# Exploring replacements in a minibinder against a Chloroflexota phosphatase domain

The target is the tyrosine specific protein phosphatases domain-containing protein from Chloroflexota.

Target sequence: MSEFYWVIPGLLAGRRKAGLLSDLEEMWEVGLRTIVSLVRVNSAAIQAAGFQHYHVPMTGFAFFDGLRFRLVREMLTVVDIVATELAAGRPTLVHCRAGKDRTGAVFAGYLIRYHGLSSDEAFRQVRQVNPRAMTMMGFDRLPMMYETWIMSGK

Starting binder: NIYELAIKIDSKAKDPEAKELLVEINVIANEIKDGEEDAEEGMENAMSEEEKELKLEEIKKLIKKFVKIEPELKEDMEKFYELLLQ

Structure prediction before any mutation:
């Protein structure tokens, strides 16, 4: 499907928000069962289509380092939701507004935490399937910051 | 650009309370941006212009508190606010 990119084929996908509600039936047909929204969306419409739905807002841009540290903590929450849903046998889609920076950061965080990748490996794998992922200023630093956070036991 | 100015402000602010105010300002700026985008998309209960003005006033209050702690950064924060409005 042209609106999705699969970080893990059949299991974990990303996309932009635009057109998501119009594509719910198609998303179901390709095997998706959970949707994690990092921005506002019509949750009732998503649930009515049969999906598990999580609305976990994630900050869209960080001018200051203090907020980047907060973003890393927001990533922890989303990454664990993704892991829980995948473990329950529900292929999961994550989206933000554009589907590239916040969504890409979540995928890198998942690969680091649950697949044991280094931040560099995770960054490359996400960018392999979406070359535009984590290209906004500051987001390219999040995988390394997340890895450092995990390594410190936080 | 606004990111370069933010880097300058962040590097020069020394007081921990002042740095926390920068985080609060950044959070509200995100809320305004998200609200504007939701309104463009026609989302139910999207941020009204009145609600946006209240959030901008909150940012102004936080900037005043910040400048009281870090007065040497007053002009930089005023420029940051101007760029934020663009």
């Amino acid at each position: 499907m042209s609106e999705f990119y699969w970080v893990i084929p059949g299991l974990l996908a990303g996309r932009r928000k635009a057109g998501l509600l119009s594509d719910l039936e198609e998303m179901w047909e390709v095997g998706l069962r959970t949707i994690v929204s990092l921005v506002r969306v019509n949750s009732a419409a998503i649930q009515a289509a049969g999906f598990q739905h999580y609305h976990v807002p994630m900050t869209g841009f960080a001018f200051f380092d203090g907020l980047r540290f907060r973003l890393v903590r927001e990533m922890l929450t989303v990454v664990d939701i993704v892991a829980t849903e995948l473990a329950a046998g529900r292929p999961t889609l994550v989206h933000c507004r554009a589907g590239k920076d916040r969504t890409g950061a979540v995928f890198a965080g998942y690969l680091i935490r649950y697949h044991g990748l280094s931040s560099d490996e995770a960054f490359r794998q996400v960018r392999q399937v979406n070359p535009r992922a984590m290209t906004m200023m500051g987001f390219d630093r999040l995988p390394m910051m997340y890895e450092t956070w995990i390594m410190s036991g936080k | 650009n606004i990111y370069e100015l933010a880097i300058k402000i962040d590097s020069k602010a020394k007081d921990p309370e002042a740095k926390e105010l920068l985080v609060e300002i950044n959070v509200i700026a995100n809320e305004i941006k998200d609200g504007e985008e939701d309104a463009e998309e026609g989302m139910e209960n999207a941020m009204s212009e009145e609600e946006k003005e209240l959030k901008l006033e909150e940012i102004k209050k936080l900037i005043k508190k910040f400048v009281k702690i870090e007065p040497e950064l007053k002009e930089d924060m005023e420029k940051f606010y101007e760029l934020l409005l663009q």

All structures here are predictions, and every effect on binding is computed from them, not measured.

## K33->P

With K33->P in the binder's second helix, computed binding goes down sharply. The lysine rests against target F61, whereas proline finds no lasting partner, and binder D38 loses its salt bridges to target K17 and R40. Proline lacks the backbone hydrogen a helix needs, so it probably distorts this segment. The starting binder remains the working design.

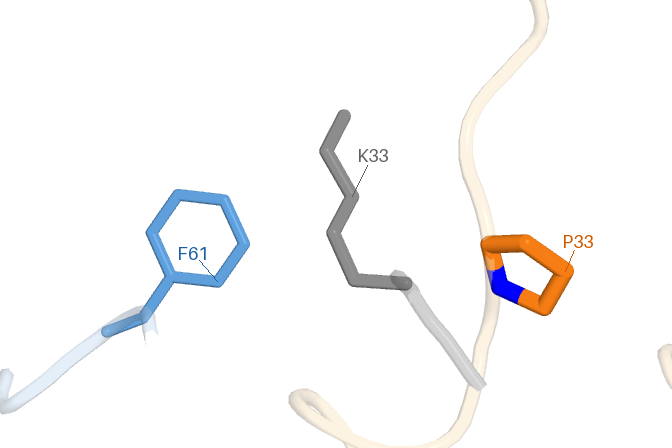
K33->P beside target F61, with the old side chain gray, the new one orange and the target blue. Here and below, any dashes link polar atoms that lie close in one sampled model; the description keeps to bonds found in a majority of the models.

## M43->N

The loop replacement M43->N is predicted to bind worse. Methionine lies against target R40 and V41, while the shorter, polar asparagine only grazes target K17. Although contacts form elsewhere, binder D38 loses salt bridges to target R40 and R97, which may account for the decline.

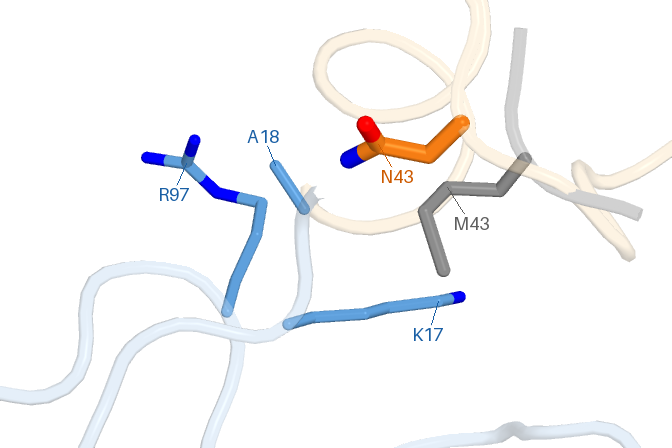
M43->N near target K17, A18 and R97, with the old binder overlaid on the new pose.

## K33->R/N45->D/A46->G

K33->R/N45->D/A46->G is strongly disfavored by the calculation. Beforehand, binder K33 meets target F61, and in the loop N45 makes a backbone hydrogen bond to target R40, which A46 brushes. The mutant cannot be placed reliably on the target, so contacts cannot tell us which replacement is responsible.

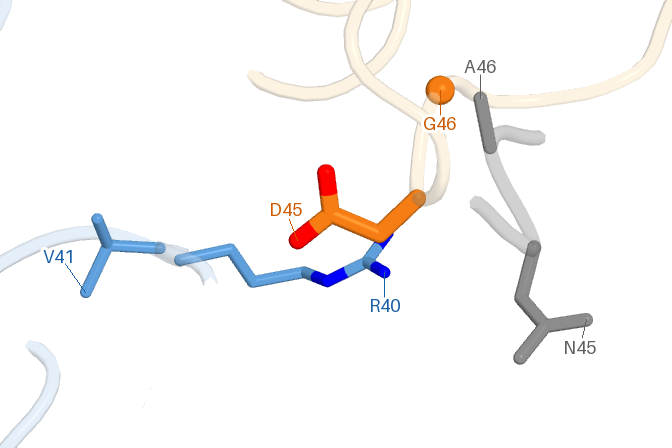
N45->D/A46->G near target R40 and V41, superimposed on the earlier pose.

## N30->K

The modelled interaction gets much stronger with N30->K in the second helix. Asparagine touches target T59 and F61 and hydrogen-bonds to the backbone of G60 and F61. Lysine gives up those bonds and lies along G60 and F61, close to the like-charged target R102.

Locally this looks like a poor trade, but the binder also shifts. Its Y3, I7 and V23 gain contacts with target F61, F63 and F64, respectively, while some older first-helix contacts disappear. The benefit plausibly comes from this new fit against the aromatic loop. This mutant becomes the working design.

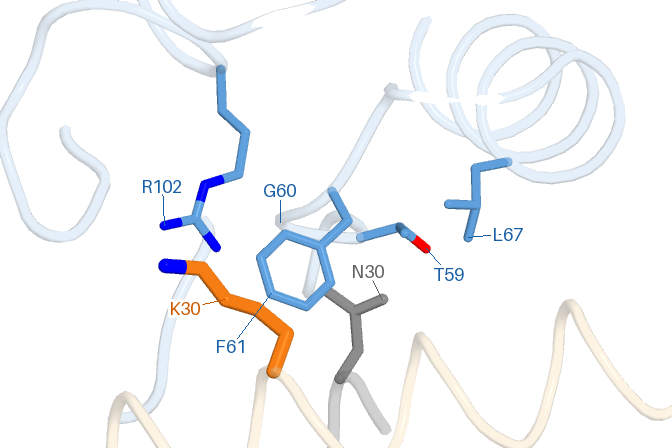
N30->K among target T59, G60, F61, L67 and R102.

## I7->Q/E44->K/A46->P

I7->Q/E44->K/A46->P is far inferior by the score. In the first helix, I7 packs against target F63, but polar glutamine only skims target M137. The two loop positions lose their faint contacts with target L21 and R40. The binder shifts, recovering several starting contacts and losing the salt bridge from its E24 to target R70, which suggests that the fit gained with K30 is partly undone.

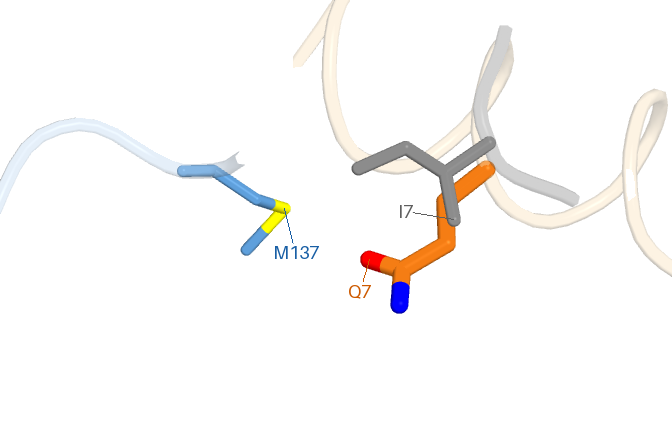
I7->Q beside target M137, with the old binder overlaid on the new pose.

## M47->E

Computed binding drops steeply with M47->E. This loop methionine makes only slight contact with target R40, yet the mutant has no dependable binding arrangement. Glutamate might seem a natural partner for arginine, and the contacts do not explain the loss.

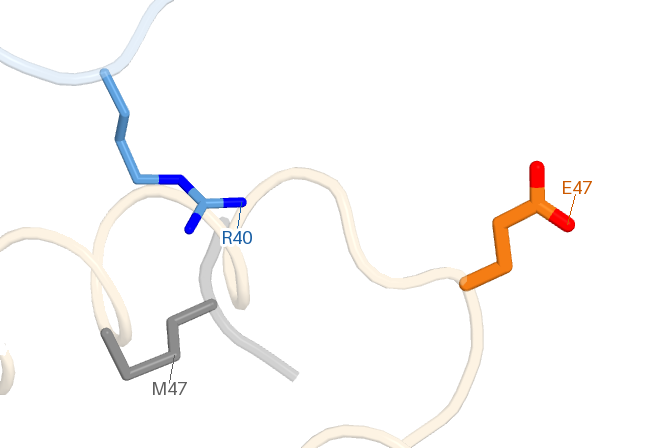
M47->E near target R40, superimposed on the earlier pose.

## K33->I

K33->I leaves predicted binding about the same. In the working design, lysine only grazes target F61, and isoleucine packs against the ring. The added hydrophobic contact brings no clear advantage, so K33 stays.

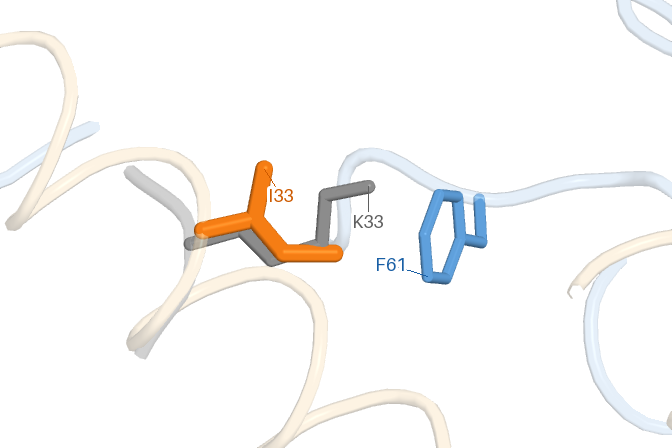
K33->I next to target F61.

## V27->S/M43->F/A46->W

The calculation disfavors V27->S/M43->F/A46->W. In the second helix, serine loosens valine's contact with target T59. In the loop, phenylalanine keeps methionine's contact with target A18 but loses K17, while tryptophan gains packing and a backbone hydrogen bond with target R40. The losses appear to outweigh that gain.

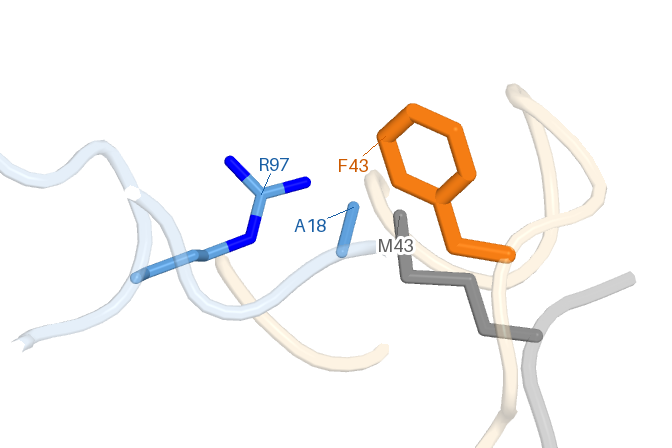
M43->F near target A18 and R97, with the old binder overlaid on the new pose.

## M43->F/E44->M/A46->R

With M43->F/E44->M/A46->R, all in the loop, the modelled interaction gets weaker. Position 43 lets go of target K17 and A18, position 44 loses its light touch on target L21, and position 46 still only brushes target R40. Every mutant so far that removes M43 fares worse, hinting that flexible methionine suits this spot.

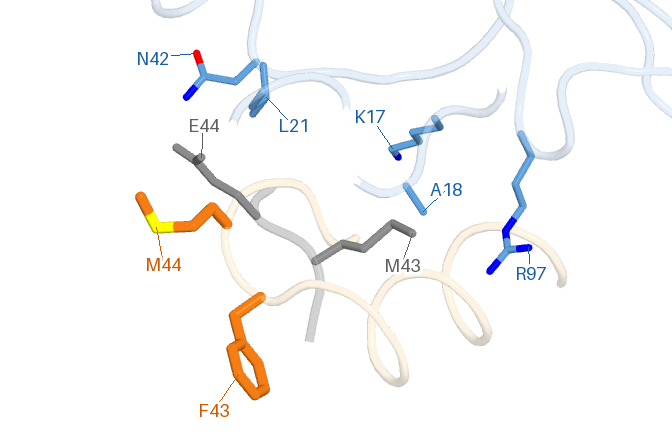
M43->F/E44->M with target K17, A18, L21, N42 and R97.

## V23->D/D34->S/E41->D

V23->D/D34->S/E41->D, along the second helix, is predicted to bind far worse. In the working design, V23 sits against target F64 and G66, while D34 and E41 form salt bridges to target R102 and R97, respectively. No trustworthy complex emerges for the mutant. Placing a charge beside F64 and disturbing the salt bridges are both possible causes.

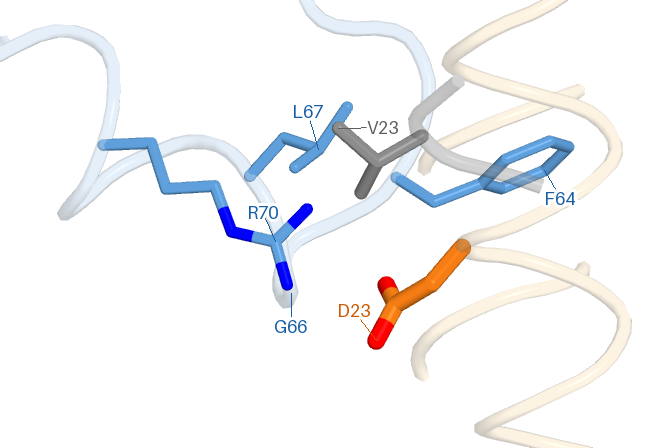
V23->D among target F64, G66, L67 and R70.

## A6->V

By the score, A6->V in the first helix is roughly level with the working design. Alanine contacts target F63, and valine reaches F64 too. However, binder N26 loses its contact with F63, perhaps offsetting the gain. Valine is not carried forward.

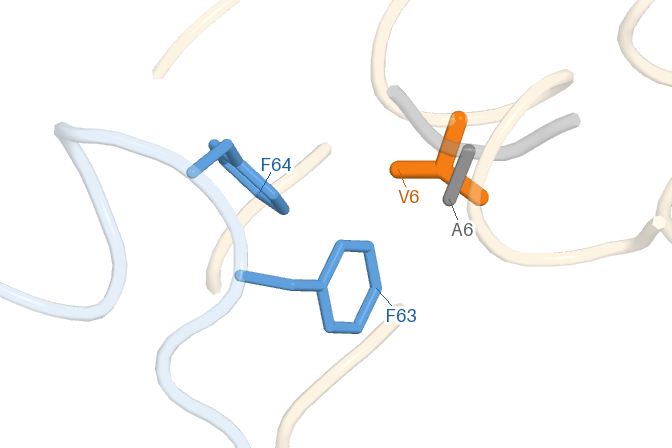
A6->V beside target F63 and F64.

## V23->Q/E41->D/E51->D

Computed binding falls a long way with V23->Q/E41->D/E51->D. A polar side chain replaces the valine against target F64, and the acids that pair with target R97 and R40 are shortened, including E51 in the third helix. The mutant's placement is uncertain, and these effects cannot be separated.

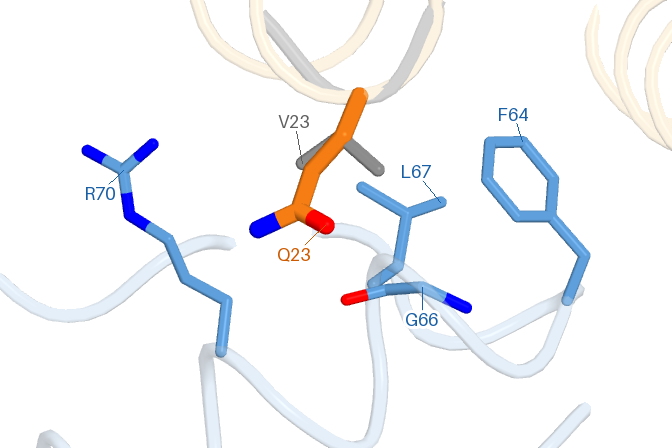
V23->Q near target F64, G66, L67 and R70, superimposed on the earlier pose.

## E24->D/N45->R/E51->N

E24->D/N45->R/E51->N makes little difference to the modelled interaction and is not kept. The shorter D24 still pairs with target R70. Binder N45's hydrogen bonds to target R40 and V41 vanish, as does E51's salt bridge to R40, while binder E44 gains one to target K17. The lost bonds seem to be either dispensable or compensated.

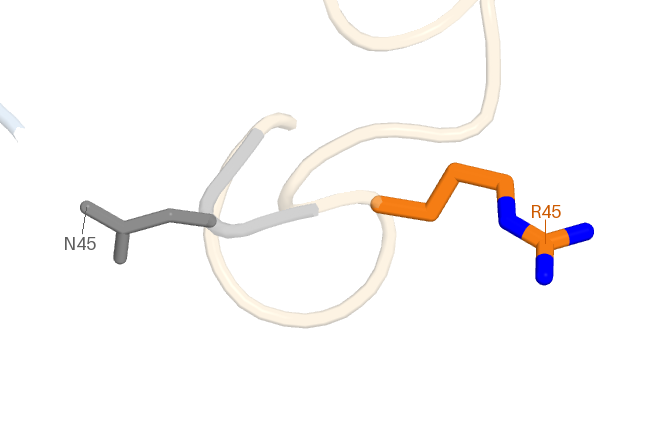
N45->R, with the old binder overlaid on the new pose and no target residue close enough to draw.

## D38->N/E41->R/E44->G

The calculation heavily disfavors D38->N/E41->R/E44->G. Binder D38 normally pairs with target K17 and R97, and E41 also pairs with R97, while E44 skims target L21. The mutant finds no convincing position. Removing three acids and adding an arginine probably spoils the charge match with this basic patch.

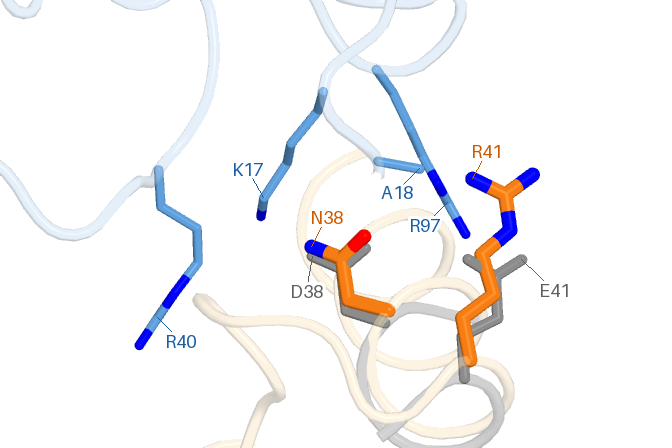
D38->N/E41->R near target K17, A18, R40 and R97, superimposed on the earlier pose.

## E41->F/A46->V/E51->K

E41->F/A46->V/E51->K is greatly inferior by the score. It removes acidic partners of target R97 and R40 and enlarges the alanine that brushes R40. Lysine could also repel R40, although without a reliable complex this remains conjecture.

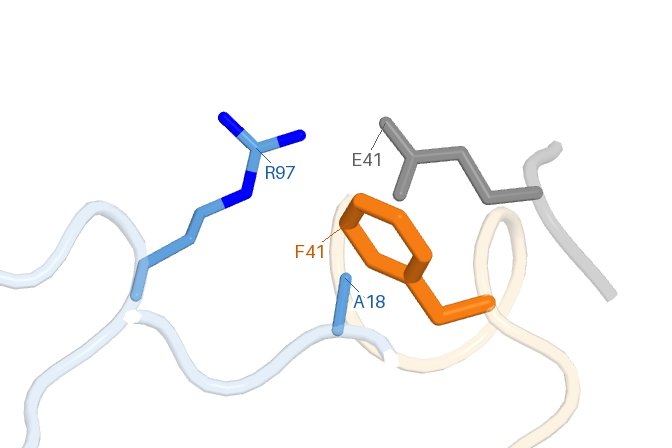
E41->F beside target A18 and R97.

## A6->L/D10->M/D34->N

The modelled interaction gets far weaker with A6->L/D10->M/D34->N. Binder A6 and D10 originally touch target F63 and F64, respectively, and D34 contacts target R97 and R102. The mutant has no well-defined placement. Larger side chains might crowd the rings, but the lost charge could matter too.

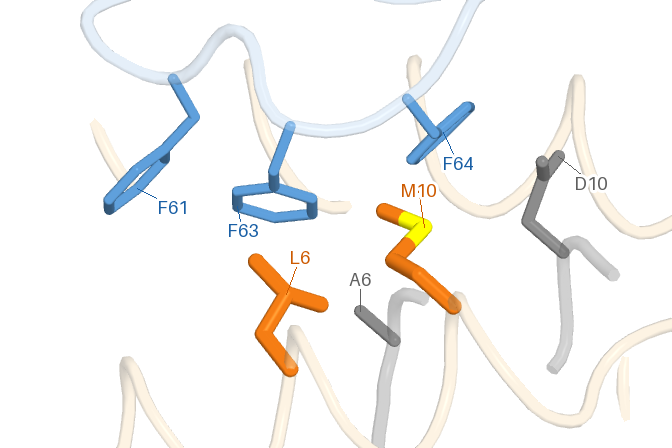
A6->L/D10->M with target F61, F63 and F64.

## Y3->E/A6->G/E44->D

Computed binding goes up with Y3->E/A6->G/E44->D, which becomes the working design. Glutamate keeps tyrosine's contact with target F63 but releases F61, glycine only grazes F63 and F64, and aspartate settles against target L21. Binder K30 is no longer close to target R102, although binder D34 also loses its salt bridge there. Reduced repulsion may help, but no single replacement can take the credit.

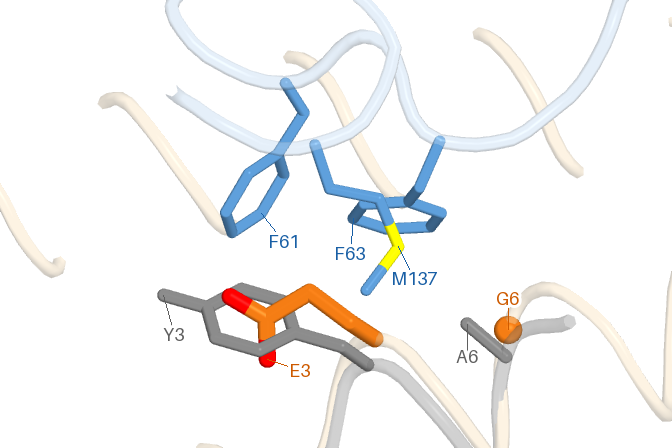
Y3->E/A6->G near target F61, F63 and M137.

## I2->M/E3->L/E37->W

I2->M/E3->L/E37->W is predicted to bind worse. Methionine and leucine add first-helix packing against target F61. Tryptophan still touches target R97 but cannot form E37's salt bridge, and binder E41 loses its own as well. Binder K30 and D34 again lie near target R102. The poorer charge pairing at R97 may outweigh the extra hydrophobic contact.

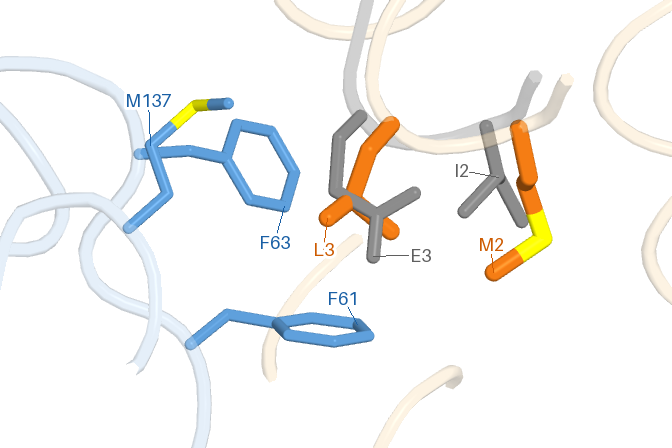
I2->M/E3->L near target F61, F63 and M137.

## The resulting design

The best design overall carries Y3->E/A6->G/N30->K/E44->D. It is predicted to bind far better than the starting binder, with a confidently modelled interface.

Final sequence: NIEELGIKIDSKAKDPEAKELLVEINVIAKEIKDGEEDAEEGMDNAMSEEEKELKLEEIKKLIKKFVKIEPELKEDMEKFYELLLQ

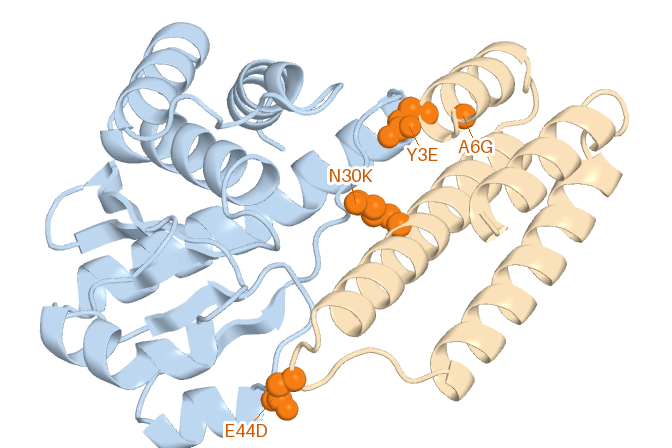
The whole final complex, with the target pale blue, the binder pale orange and side chains that differ from the start as orange spheres.

## What this target wants from a binder

The predictions favor a binder that covers two surfaces. The first is the target's aromatic loop and its neighbors, from T59 to L67, met by binder E3, I7, D10, L22, V23, N26, V27 and K30. Lysine at 30 is the only replacement that improves computed binding on its own. The favored designs keep hydrophobic side chains at 7, 22, 23 and 27, while extra packing from valine at 6 or isoleucine at 33 brings no clear gain.

The second is the basic patch of target K17 and R97, where the predictions favor acids at binder 37, 38 and 41. Binder D34 lies against R97, and the loop's M43 and D44 rest on target A18 and L21. Elsewhere, either acid at binder 24 can pair with target R70, and the bonds from binder N45 and E51 to target R40 seem more negotiable.

The calculation argues against proline at 33, asparagine at 43 and glutamate at 47. On the less direct evidence of combined replacements, it also disfavors polar residues at 7 or 23, phenylalanine at 43, and shortening or removing the acids that face target R97.